PhnG is a subunit of the bacterial C-P lyase system, which breaks down phosphonates. Our target is the Jeotgalicoccus version, or possibly one domain of it. The binding site combines an exposed β-strand edge with a neighbouring surface of helices and strands, and the binder is an 82-residue miniprotein.

Target sequence: MKRKEWSALIARYGRDEAIEFFETHKNDLDFEVISGPELGLTMVKMREHAQNSLFYIGEVLITETKIRSGQTVGVGLIKGEDETFSLALSFIDLVNKCSEFTEEFNMMIEKLSAIEDENVKERTERILQTKVSFDMMND

Starting binder: GNFELIFDFSDGSEIDAYFWWDDDGELWADAEYYNADEDEWTDAYIEVIEEEDGVYDVLLIAFDENGEPVYKMLEFKLTFNN

Folding the sequences together gives this model.
């Protein structure tokens, strides 16, 4: 499984599993919190391409954590107020960079992949049902 | 039409997400991440899933110069109304 795919699994389905992974393994690795978990704001702008106009839209509340083991830094940033998930994500980022707990991480990812497979089936069935209804209406 | 969303983080990093419509009316996206600490741009992961007509669930994940996730993640919805 590509790293891009398992990162998306964690983001979409993996909050509880990521937190449990952190709580299970946090005392088996020597690390320090160098910033956060803390709330912050991310500025959002939009560029509309037909007129090449740039608009300030607003800000998104985020929670960010940075941790370190030796010279390796792990970062966890998530939309919203979620200090626990942000910290867990920073730990996951760190352990992957350090190649720690690889088998335990892979087991978590396999679980999340099974959850995604079920959700993809449900979304696909919903989309196909909508498409069939539209085609019938156009006839 | 086509548009982009630009997310500026407090550390000077940035995610740019580019959205365009194909001839069949489907929404496509691509994204880039600016890493302020390394002063370089990398690809970002973007996933767009249509939940219902005109409503899209979007996930953004930043990557470093080696293609590794940095776990800067944003999830949001795009809704297109008249």
């Amino acid at each position: 499984m590509k790293r891009k795919e398992w990162s998306a699994l964690i983001a979409r389905y993996g909050r509880d599993e990521a937190i449990e992974f952190f709580e299970t393994h946090k005392n088996d690795l020597d690390f320090e919190v160098i910033s956060g978990p803390e709330l912050g704001l991310t500025m959002v702008k939009m560029r509309e391409h037909a007129q090449n106009s740039l608009f300030y839209i607003g800000e998104v509340l985020i929670t960010e954590t940075k941790i370190r083991s030796g010279q390796t830094v792990g970062v966890g940033l998530i939309k919203g107020e979620d200090e626990t998930f942000s910290l867990a994500l920073s730990f996951i980022d760190l352990v992957n960079k350090c190649s720690e707990f690889t088998e335990e991480f892979n087991m978590m990812i396999e679980k999340l992949s099974a959850i995604e497979d079920e959700n993809v089936k449900e979304r696909t069935e919903r989309i196909l049902q909508t498409k069939v209804s539209f085609d019938m209406m156009n006839d | 039409g086509n548009f982009e969303l630009i997310f500026d983080f407090s550390d000077g990093s940035e995610i740019d997400a580019y959205f365009w419509w194909d001839d069949d009316g489907e929404l496509w996206a691509d994204a880039e991440y600016y890493n302020a600490d390394e002063d370089e741009w990398t690809d970002a992961y973007i996933e767009v899933i249509e939940e219902e007509d005109g409503v899209y669930d979007v996930l953004l994940i930043a990557f470093d110069e080696n293609g590794e996730p940095v776990y800067k993640m944003l999830e949001f919805k795009l809704t297109f109304n008249n």

The binder's first strand pairs with the target's backbone from M43 to H49. Its seventh strand pairs with target L77 and K79, while its fifth and sixth face the helix carrying target A8, A11 and R12.

All structures and effects here come from computer predictions, not measurements. Each design mutates the template, meaning the best binder so far, and is compared with it.

## Design 1: Y71→L

All told, the Y71→L variant is predicted to bind more strongly. On the binder's seventh strand, tyrosine lay against target I10, L89, I92 and D93. Leucine keeps L89, D93 and the backbone hydrogen bond to L77, while binder M73 gains contact with target S7. Perhaps this spot suits a side chain without a hydroxyl. Y71→L enters the template.

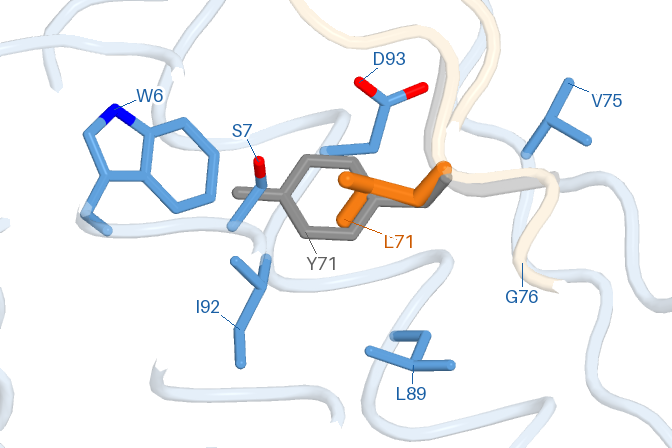
Y71→L near target L89, I92 and D93, with the old side chain gray, the new one orange and target residues blue. Dashes in these pictures mark polar contacts in a single prediction; the text goes by what most predictions agree on, which may be fewer bonds.

## Design 2: E4→D + S10→Q

Following E4→D + S10→Q, the binder is expected to bind more tightly. On the first strand, D4 gives up glutamate's salt bridge and packing with target R47, but keeps the backbone pairing and hydrogen-bonds to target H49. Loop residue Q10 brushes target G40 and L41, where serine had no steady contact. Either mutation could be responsible, and both carry forward.

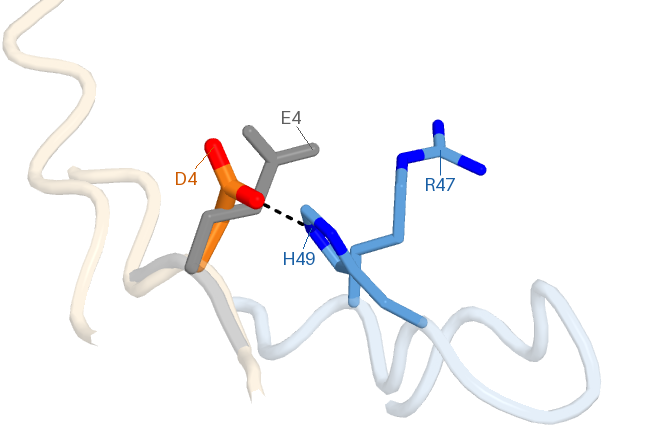
E4→D beside target R47 and H49.

## Design 3: G67→D + E75→N

For G67→D + E75→N, predicted binding is about level with the template. D67, in a previously uninvolved loop position, grazes target K97. N75 loses glutamate's salt bridge to target R12 and hydrogen bond to K79. Those bonds may be dispensable, unless D67 compensates. The template stays.

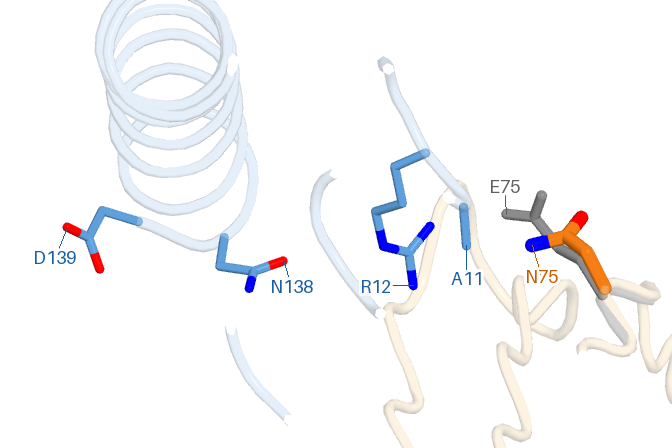
E75→N with target A11, R12, N138 and D139.

## Design 4: F9→Q + D57→Q

Under F9→Q + D57→Q, the modelled interaction is strongly disfavoured. F9, ending the first strand, rested on target T42 and L77, which glutamine scarcely reaches. Position 57 goes from no steady contact to skimming target R12. Losing the hydrophobic ring is the likelier cause, though it is not tested alone.

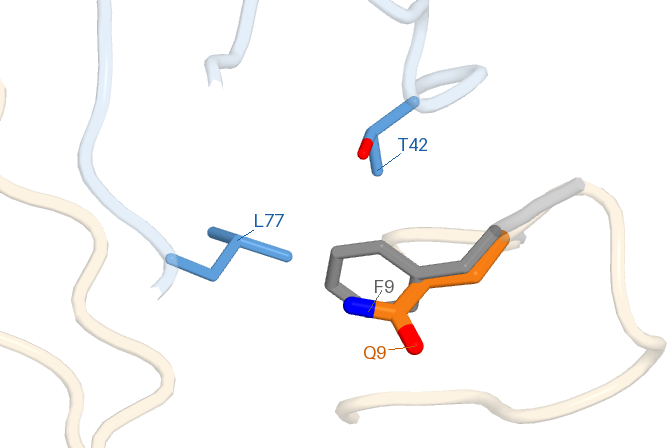
F9→Q beside target T42 and L77.

## Design 5: D4→N

With D4→N, the binder is predicted to grip about the same. Asparagine is nearly aspartate's shape and keeps both the backbone bond to target R47 and the hydrogen bond to H49. Negative charge seems optional here. The template keeps D4.

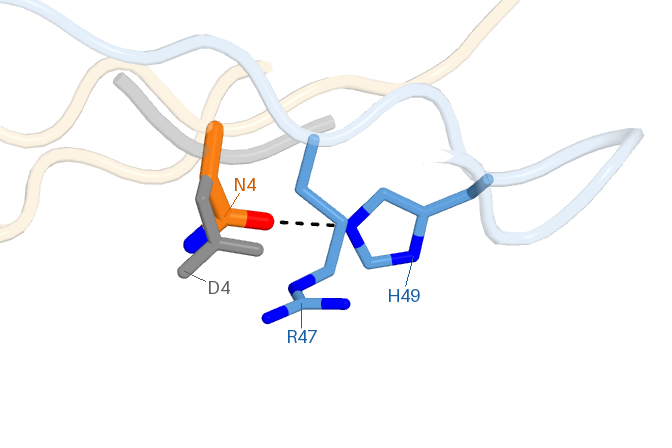
D4→N beside target R47 and H49.

## Design 6: D4→R

The D4→R variant is computed to bind far more weakly. The backbone pairing survives, but arginine sets its positive charge against target R47, the hydrogen bond to H49 disappears, and the binder shifts. Repulsion plausibly adds to the cost of the lost bond.

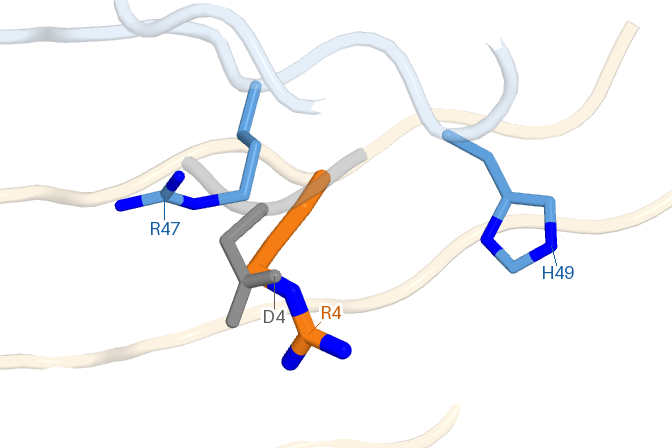
D4→R beside target R47 and H49.

## Design 7: L59→E

After L59→E, the binder should hold much less tightly, according to the prediction. On the sixth strand, leucine nestled against target A8, A11 and R12. Glutamate trades that packing for a salt bridge to R12, binder E75 loses its own bridge to that arginine, and the binder moves. A charge is apparently a poor substitute for a greasy side chain over these alanines.

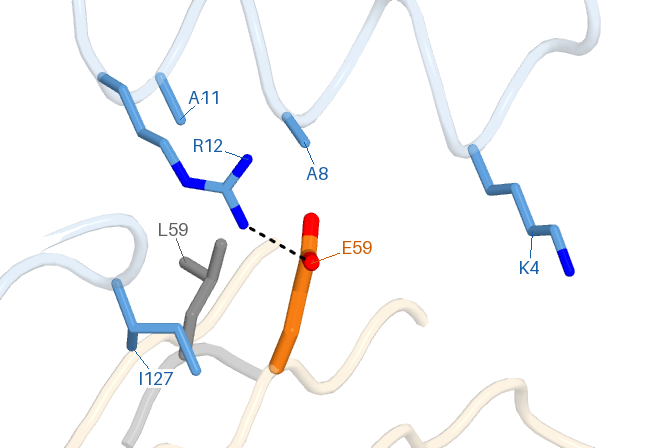
L59→E facing target A8, A11 and R12.

## Design 8: D8→W + L59→Y

Predicted binding for D8→W + L59→Y shows a loss against the template. W8 leans on target M43 but gives up aspartate's salt bridge to K45, and binder I6 loses contact with that lysine too. Y59 still meets target A11 and R12, but no longer A8. Either swap could be costly.

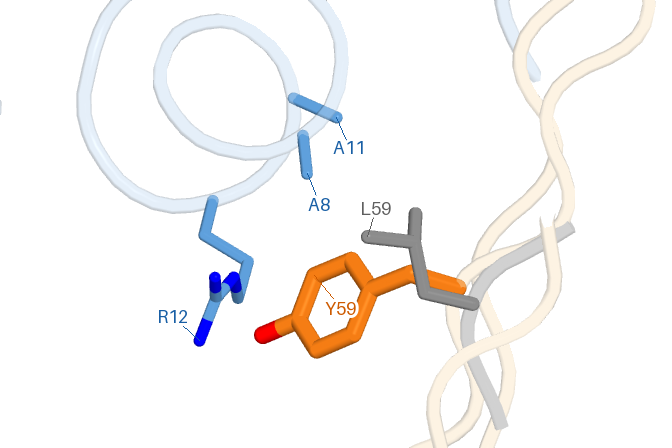
L59→Y facing target A8, A11 and R12.

## Design 9: D4→Y + K72→Y

Under D4→Y + K72→Y, the predicted interaction is heavily disfavoured. Y4 lies against target R47 without bonding to H49. On the seventh strand, Y72 exchanges lysine's salt bridge to target E64 for hydrogen bonds to R3 and D93. The binder shifts, and its F9 comes off target L77. The new contacts may come at the expense of the overall fit.

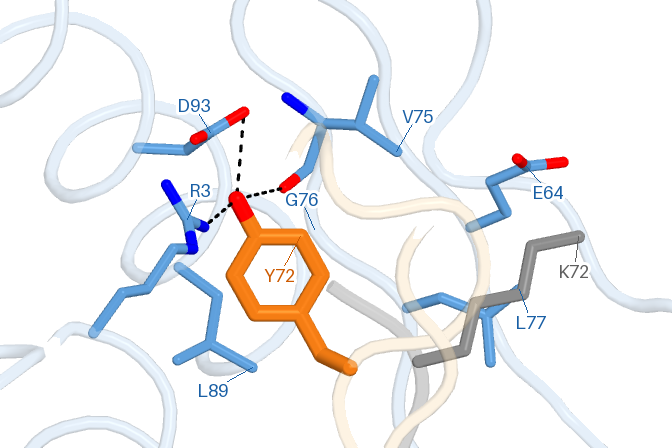
K72→Y among target R3, E64, V75, L77 and D93.

## Design 10: E51→D

With E51→D, the modelled grip is essentially unchanged. Neither acid, on the fifth strand, makes steady contact with the target. The binder repositions and its V70 gains a hydrogen bond to target R3, with no evident benefit. The template stands.

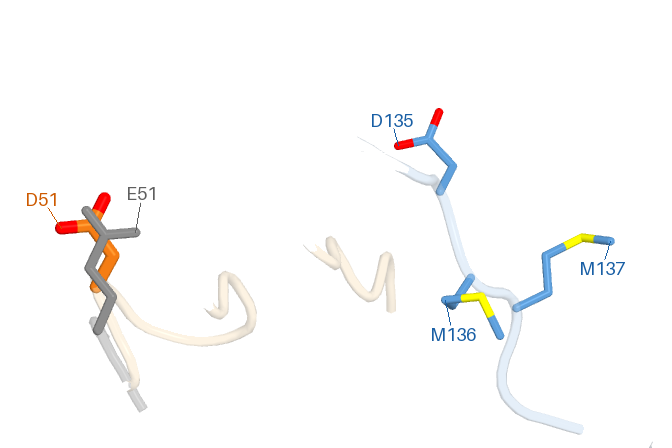
E51→D with target D135, M136 and M137.

## Design 11: D4→M

Overall, D4→M is predicted to bind more weakly. Methionine preserves the backbone bond to target R47 but loses the hydrogen bond to H49. Alongside the asparagine and arginine results, this suggests that a short polar side chain suits the position.

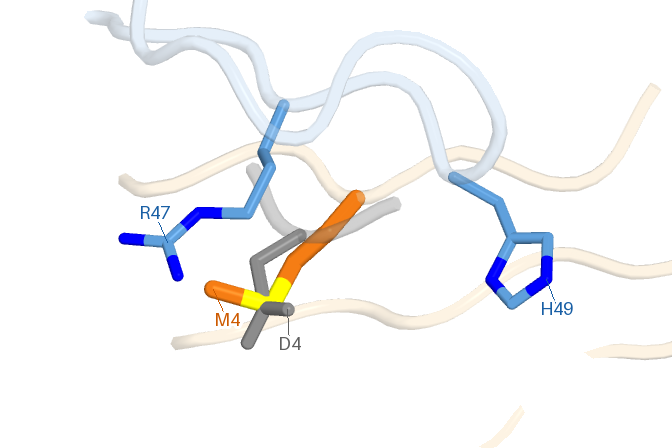
D4→M beside target R47 and H49.

## Design 12: D4→E + M73→Q

Following D4→E + M73→Q, the binder is expected to bind less tightly. E4 recovers its salt bridge to target R47 but drops the bond to H49. Q73 still pairs with the target backbone and touches A11 and I78, yet loses methionine's contacts with S7 and L89. A polar amide may suit this largely hydrophobic spot poorly, though the two effects cannot be separated.

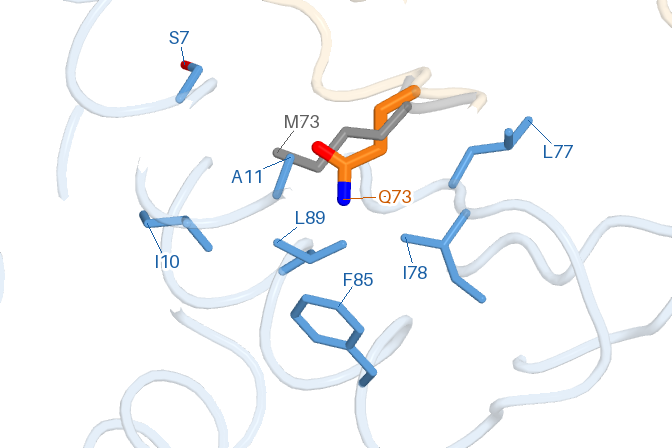
M73→Q among target S7, A11, I78 and L89.

## Design 13: L5→I + E68→Y

For L5→I + E68→Y, the prediction is parity with the template. Isoleucine sits on target M46 just as leucine did, and Y68 only skims target K97 from a loop position that had no steady contact in the template. Neither mutation is kept.

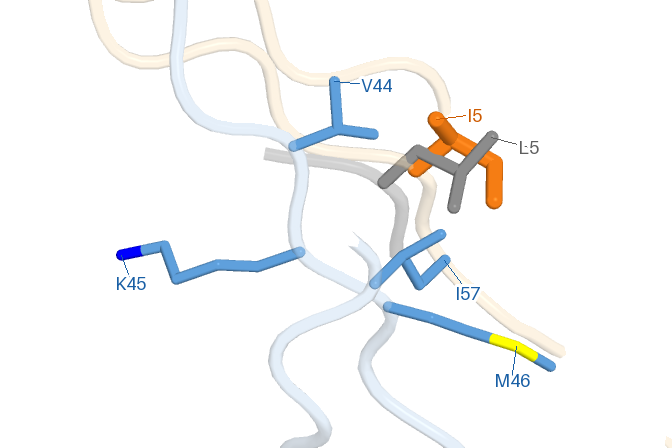
L5→I near target V44, K45 and M46.

## Design 14: L71→F + E75→D

Under L71→F + E75→D, the modelled interaction is strongly favoured. F71 keeps leucine's contacts with target W6, L89 and D93 and adds R3 and S7. The shorter D75 loses the salt bridge to target R12 and only grazes K79, while binder E47 settles against R12. A ring that fills the space without tyrosine's hydroxyl is an appealing explanation, but D75 may contribute. Both mutations join the template.

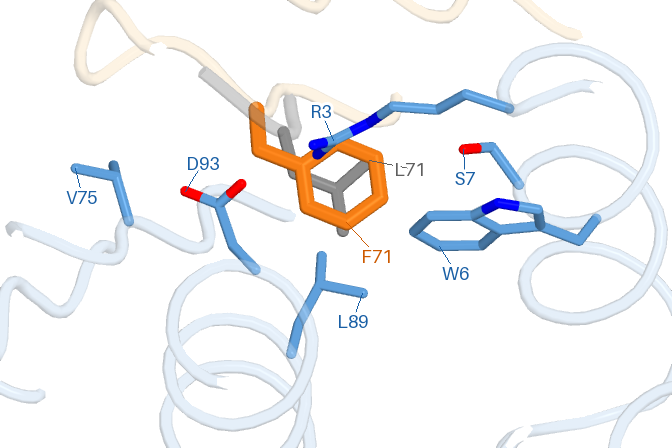
L71→F among target R3, W6, S7, L89 and D93.

## Design 15: F9→T + L59→W

With F9→T + L59→W, the predicted grip is far worse. The mutations remove the ring from target T42 and L77 and put a much bulkier residue where leucine met A8, A11 and R12. No reliable bound arrangement emerges, so there are no new contacts to explain the loss.

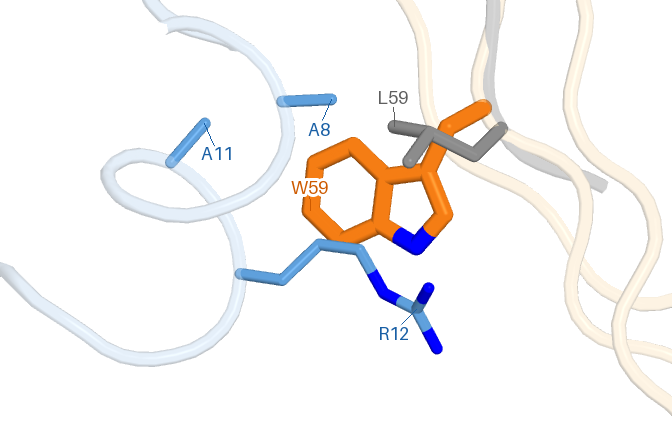
L59→W with target A8, A11 and R12.

## Design 16: K72→R

All told, K72→R is predicted to bind much more weakly. Arginine keeps lysine's contact with target L77 and forms a salt bridge to E64, but also approaches the positive K66. Binder E47 and L59 both stop packing against target R12. Repulsion and this loosening may outweigh the bridge, even though the mutation conserves charge.

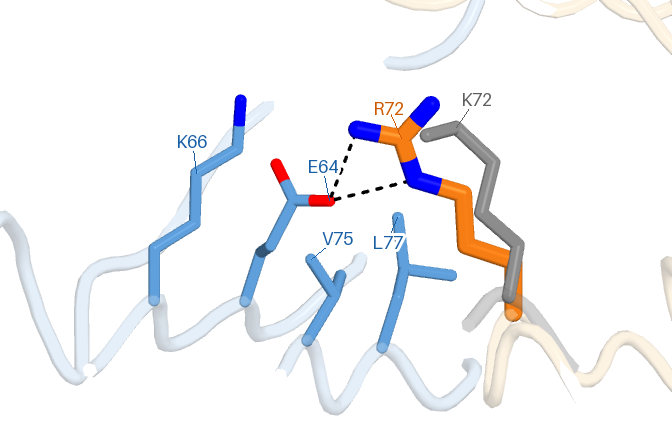
K72→R near target E64, K66 and L77.

## Design 17: D8→W + Q10→V

Following D8→W + Q10→V, much looser binding is expected. W8 again trades the salt bridge to target K45 for packing on M43, and binder I6 again leaves K45. V10 retains only a faint touch on target L41. Two losses with W8 cast suspicion on it, although it never appears alone.

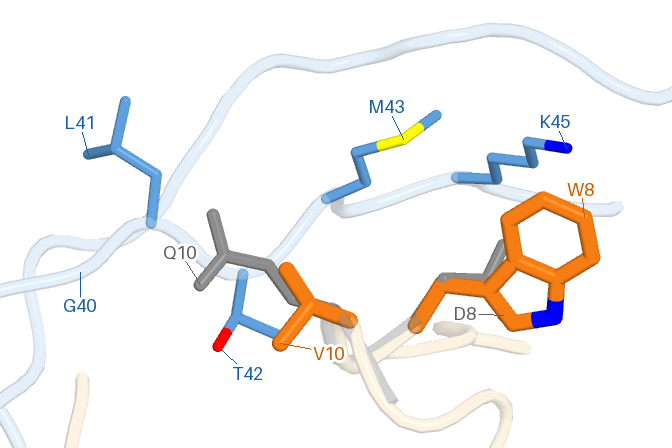
D8→W and Q10→V along target G40, L41, T42, M43 and K45.

## What PhnG wants from a binder

The best binder overall is design 14, carrying E4→D + S10→Q + Y71→F + E75→D relative to the start. It is predicted to bind far better than the starting design, with a confidently modelled interface.

Final binder: GNFDLIFDFQDGSEIDAYFWWDDDGELWADAEYYNADEDEWTDAYIEVIEEEDGVYDVLLIAFDENGEPVFKMLDFKLTFNN

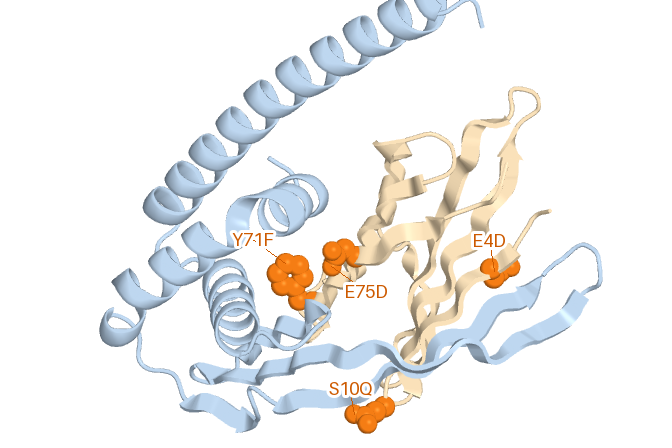
The final complex, with the target pale blue, the binder pale orange and side chains that differ from the start as orange spheres.

The predictions favour keeping both backbone pairings, along target M43 to H49 and at L77 and K79. On the binder's first strand, they favour a short polar residue, aspartate or asparagine, at position 4 beside target H49, and leucine or isoleucine at 5 against M46. Paired mutations also support keeping D8 for target K45 and F9 for T42 and L77.

Facing the target's helices, the favoured side chains are hydrophobic: L59 over A8 and A11 and, on evidence from paired mutations, F71 against W6 and L89, with M73 nearby. Lysine is the best residue tried at binder position 72, while 51, 67, 68 and 75 appear more forgiving.

The predictions argue against arginine at binder positions 4 and 72, methionine at 4 and glutamate at 59. With less certainty, they discourage large rings at 4, 8, 59 and 72 and polar replacements at 9 and 73. On this target, an extra salt bridge is no reason to give up a good hydrophobic fit.